The surface this nanobody covers on its target, a bacterial response regulator receiver domain, is a hydrophobic patch formed by helices and an adjoining loop, with acidic side chains around its rim. All structures and outcomes here are computed, so each change in binding is a prediction rather than a measurement.

Target sequence: MRKKEDKKRILIVDDDPAILDALRIVLEMEGYEVITLSSTDKIYKEVRSRKPSLILLDIWLPGGIDGTEVTRFIKAQEDLSHISVILISAVSNIRKMFKNSHADDFLAKPFDIDDVIEKANKYL

Starting nanobody: QVQLVESGGGLVQAGGSLRLSCAASGFTFPIIYMAWYRQAPGKEREWVAAILGRTGNTKYADSVKGRFTISRDNAKNTVYLQMNSLKPEDTAVYYCYVLSAGSYWGQGTQVTVSA

Numbering runs sequentially along each chain, not by an antibody scheme, and every mutation is in the binder. The starting nanobody serves as the current lead until a candidate improves on it.

The first candidate changes R to H at position 54 in CDR2, where arginine forms a salt bridge with target D114. Predicted affinity is essentially unchanged. Histidine rests against target I113 instead, perhaps offsetting the lost bridge, and the lead keeps R54.

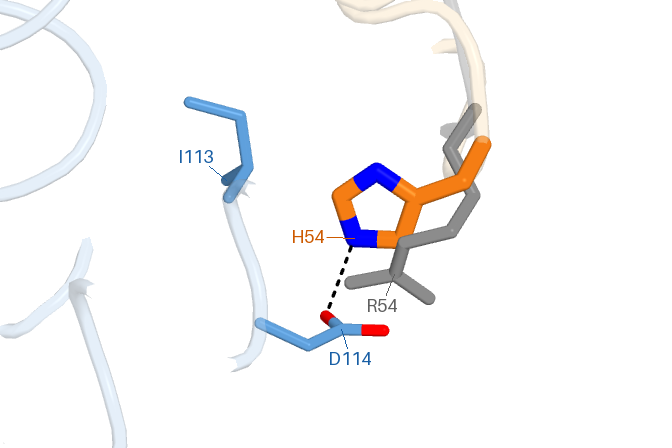
R to H at position 54, with the old side chain gray, the new one orange, and target I113 and D114 blue. These views use one predicted model apiece and draw its polar contacts as dashes; the text follows the consensus of the predictions, so the two can differ.

Also in CDR2, L to S at position 52 replaces a leucine lying against target V26 and M29. This is predicted to weaken binding, so leucine stays. The complex cannot be modelled reliably; serine is probably too small to cover these hydrophobic residues.

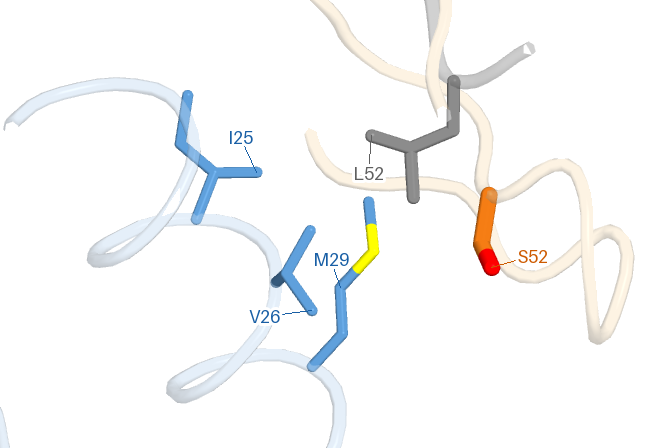
L to S at position 52, beside target I25, V26 and M29.

In CDR1, I to N at position 32 alters a contact with target I113. Predicted affinity rises sharply, and this becomes the current lead. Asparagine still touches I113, while binder R54 and K59 gain packing against target D114 and M29, respectively. These modest changes do not readily explain so large a gain.

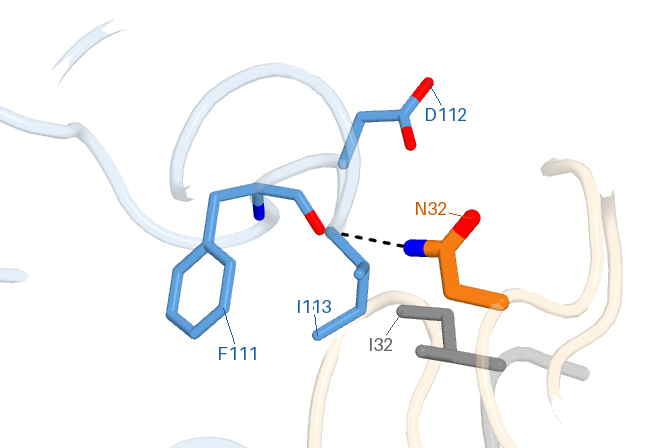
I to N at position 32, beside target F111, D112 and I113.

Next comes Y to P at position 97 in CDR3, where tyrosine leans on target A18. Predicted affinity is much lower, and the mutation is dropped. Proline makes no stable target contact and the nanobody shifts: its L99 reaches target A18, while its L52 and N57 lose target V26 and M29. Both the missing ring and a distorted backbone may contribute.

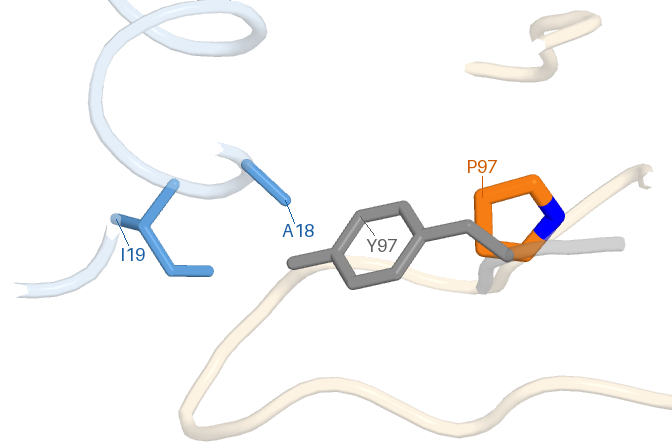
Y to P at position 97, near target A18 and I19.

L to Y at position 52 revisits the leucine over target V26 and M29. The mutation is expected to enhance affinity and joins N32 in the current lead. Tyrosine keeps those contacts, extends to target I113, D114 and I117, and hydrogen-bonds to D114. Binder R54 also gains a salt bridge to target E30, although binder S103 loses its hydrogen bond to target D16. The ring probably suits the hydrophobic patch, and the hydroxyl its acidic rim.

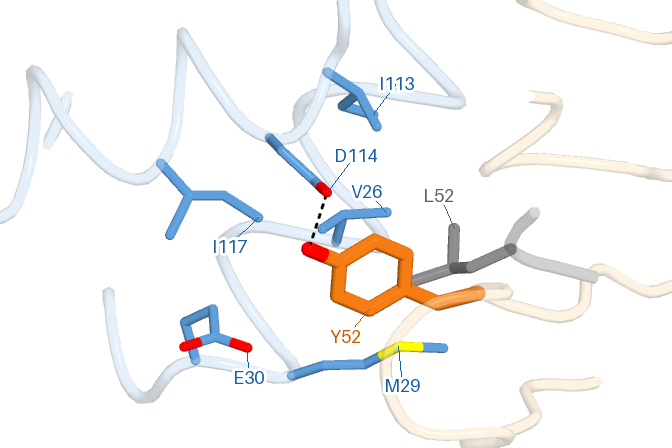
L to Y at position 52, among target V26, M29, E30, I113, D114 and I117.

Y to A at position 33 removes a CDR1 ring that sits on target A22, I25 and V26. Predicted affinity falls steeply, and tyrosine is retained. No dependable binding arrangement emerges, presumably because a methyl group leaves this helix face uncovered.

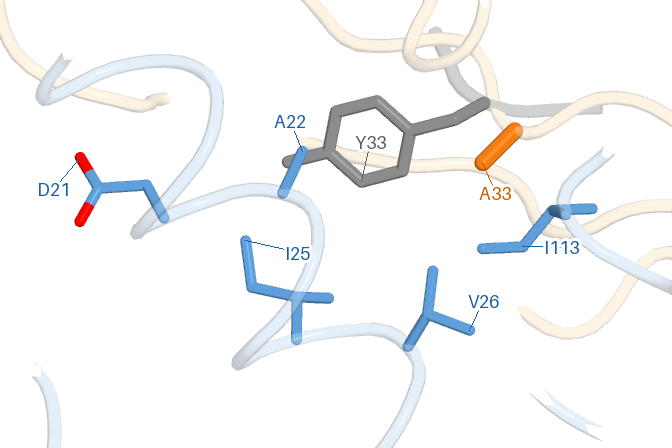
Y to A at position 33, with target D21, A22, I25, V26 and I113.

P to L at position 30 changes a CDR1 residue that only grazes target D112. Predicted affinity holds level, and the lead is unchanged. Leucine finds no lasting contact, suggesting a peripheral position.

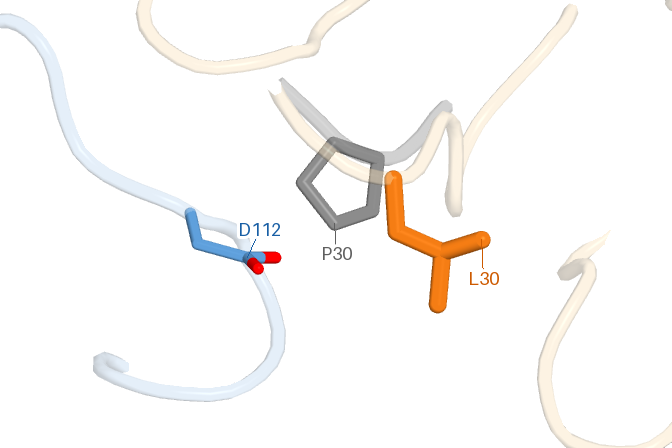
P to L at position 30, near target D112.

With Y to R at position 33, a charged side chain replaces the ring on target A22, I25 and V26. This is expected to hurt badly and is set aside. The binder's placement becomes uncertain; arginine has length, but its flexible, charged chain is probably a poor match for a nonpolar surface.

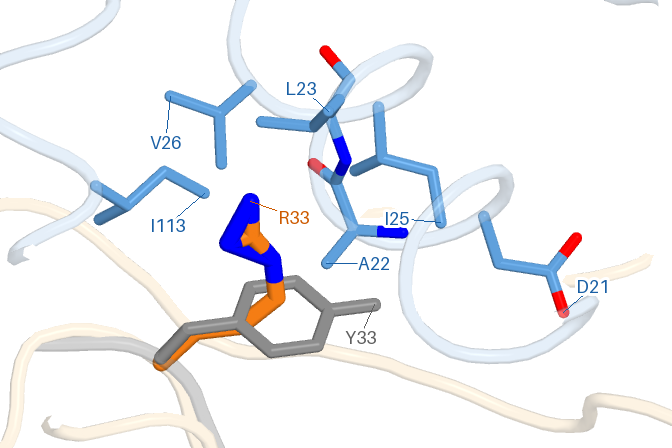
Y to R at position 33, laid onto the earlier design's pose, with target D21, A22, L23, I25, V26 and I113.

N to I at position 32 restores the starting residue, replacing an asparagine that now hydrogen-bonds to target D112 and D114. Predicted affinity barely moves, so N32 remains. Isoleucine lies against target I113 and D114, possibly trading hydrogen bonds for packing. Asparagine's earlier advantage seems to depend on context, since it is no longer evident with binder Y52 present.

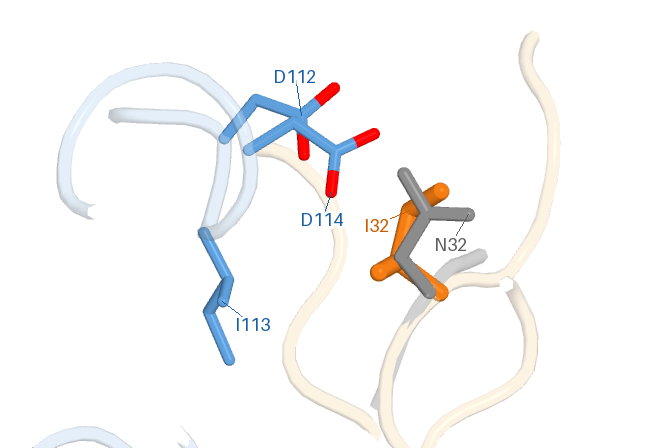
N to I at position 32, beside target D112, I113 and D114.

N to Y at position 32 puts a ring in place of the same amide bonded to target D112 and D114. The change is predicted to weaken binding greatly and is not kept. Tyrosine touches D112 without those hydrogen bonds, binder Y52 loses its bond to target D114, and binder R54 loses its bridge to target E30. The extra bulk likely disturbs the neighbouring polar network.

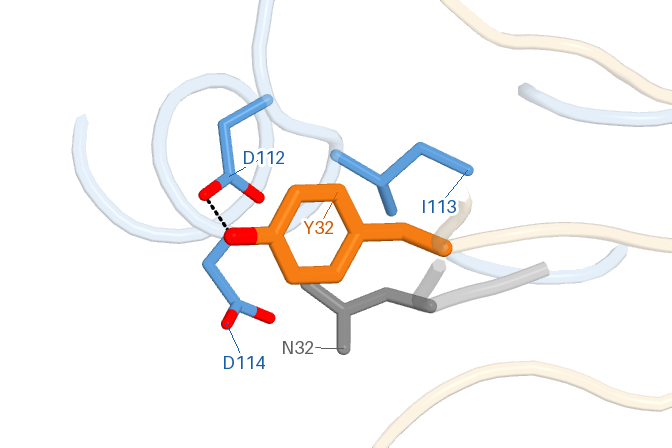
N to Y at position 32, beside target D112, I113 and D114.

R to K at position 54 exchanges the arginine now bridging target E30 and D114 for another cation. No appreciable change in affinity is predicted, and arginine stays. Lysine lies against D114 without either salt bridge, which suggests these bridges add little net benefit.

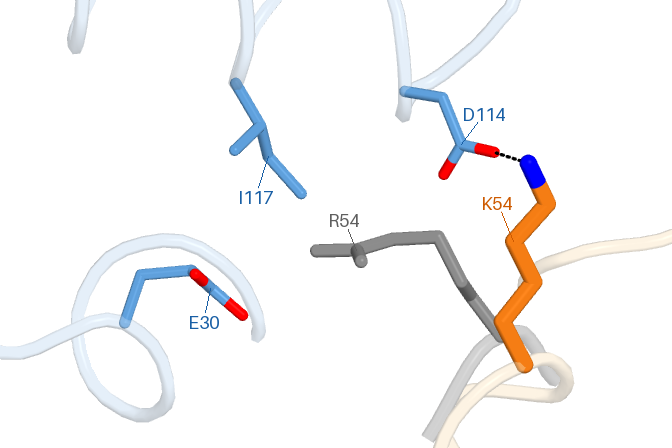
R to K at position 54, near target E30, D114 and I117.

Another candidate carries Y to T at position 33, in place of the ring covering target A22, I25 and V26. Predicted affinity is far lower, leaving the lead as it is. The model gives no trustworthy pose, and threonine is probably too short to span this surface.

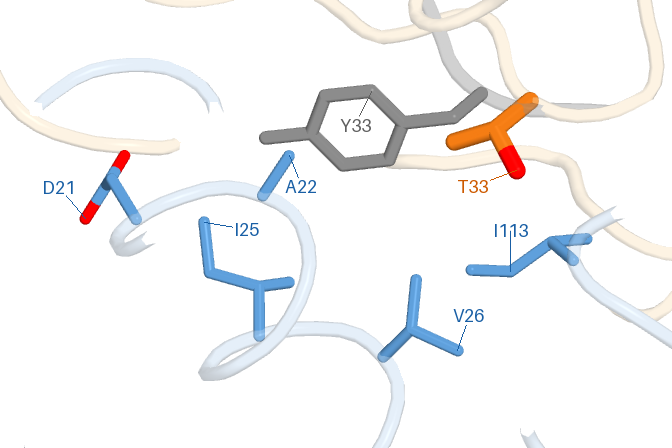
Y to T at position 33, with target D21, A22, I25, V26 and I113.

In CDR3, A to I at position 101 enlarges a residue that touches target P110 and shares a backbone hydrogen bond with target F111. Predicted affinity is much the same, so alanine is retained. Isoleucine contacts target P110 and D112, while binder R54 loses its bridge to target D114. The site appears to accept extra bulk without rewarding it.

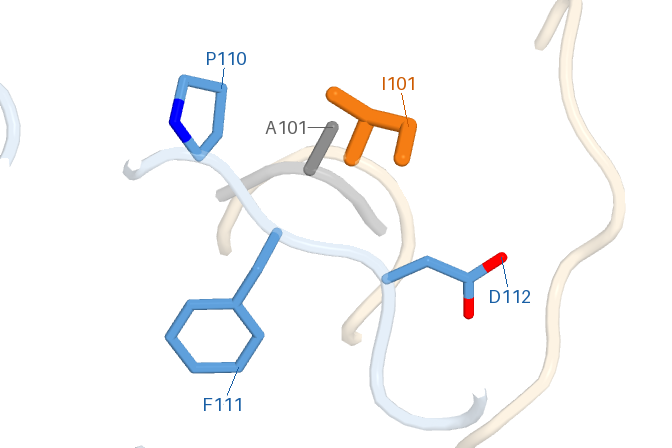
A to I at position 101, beside target P110, F111 and D112.

Y to D at position 33 substitutes an acid for the ring on target A22, I25 and V26. It is expected to reduce affinity severely and is discarded. The binder shifts, with aspartate touching target I113 and hydrogen-bonding to its backbone, close to the negative charge of target D112. Binder N32 loses its bonds to target D112 and D114. Repulsion may compound the loss of the ring.

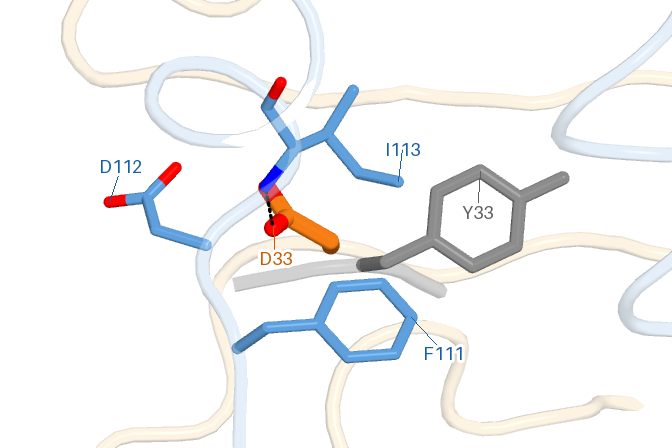
Y to D at position 33, with the old binder laid onto the new pose, near target F111, D112 and I113.

L to Y at position 99 replaces a CDR3 leucine that merely brushes target I19, A22, F111 and I113. This is predicted to strengthen binding, and the candidate becomes the current lead. Tyrosine settles against target I19, F111 and I113 and hydrogen-bonds to the F111 backbone. Binder N32 trades its bond to target D114 for one to the I113 backbone, and binder R54 loses its D114 bridge. The larger side chain seems to fill space that leucine leaves open.

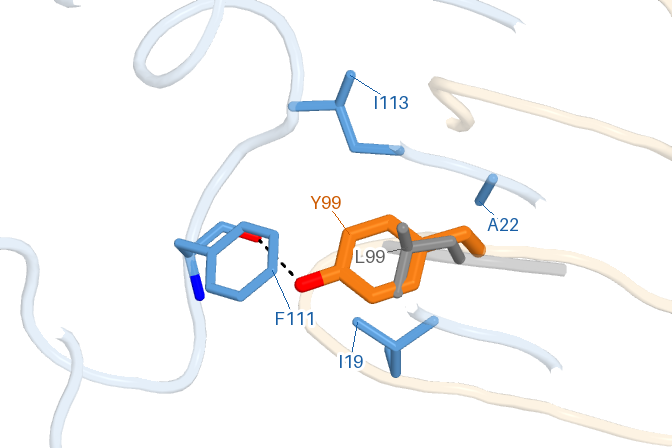
L to Y at position 99, among target I19, A22, F111 and I113.

On this lead, Y to A at position 33 again removes the ring from target A22, I25 and V26. Predicted affinity falls heavily, and Y33 stays. No reliable complex is obtained, so binder Y99 apparently cannot compensate.

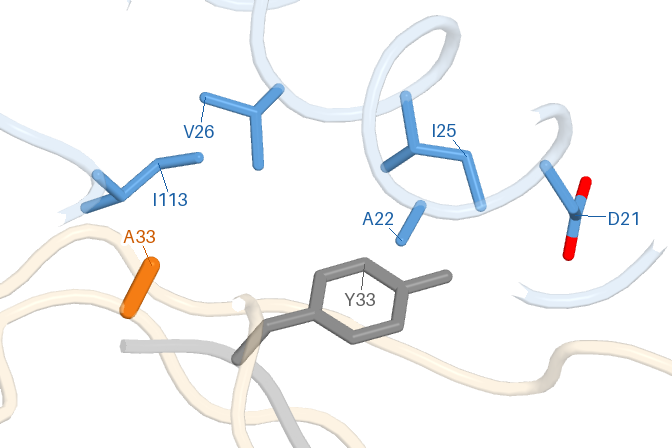
Y to A at position 33, shown with target D21, A22, I25, V26 and I113.

The best design combines I to N at position 32, L to Y at position 52 and L to Y at position 99. Its predicted affinity is far higher than the starting nanobody's, and its interface is modelled with confidence.

Final nanobody: QVQLVESGGGLVQAGGSLRLSCAASGFTFPINYMAWYRQAPGKEREWVAAIYGRTGNTKYADSVKGRFTISRDNAKNTVYLQMNSLKPEDTAVYYCYVYSAGSYWGQGTQVTVSA

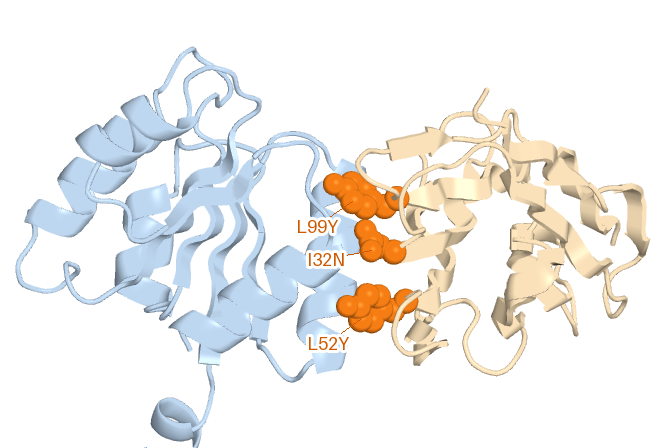
The whole final complex, with the target pale blue, the binder pale orange, and side chains that differ from the start as orange spheres.

Against this target, the predictions favor aromatic coverage of the hydrophobic patch, with hydrogen bonds at its edge. That means tyrosine at binder position 33 over target A22, I25 and V26, and at 97 against target A18. Tyrosine is also preferred to leucine at 52, where it covers target V26 and M29 and bonds to D114, and at 99, where it meets target I19, F111 and I113 and bonds to the backbone. Binder position 32 favors a moderately sized residue: asparagine fits, and isoleucine does about as well once Y52 is present. Positions 30, 54 and 101 are indifferent to the substitutions tried. The predictions argue against small or charged residues at 33, serine at 52, a bulky ring at 32 and proline at 97.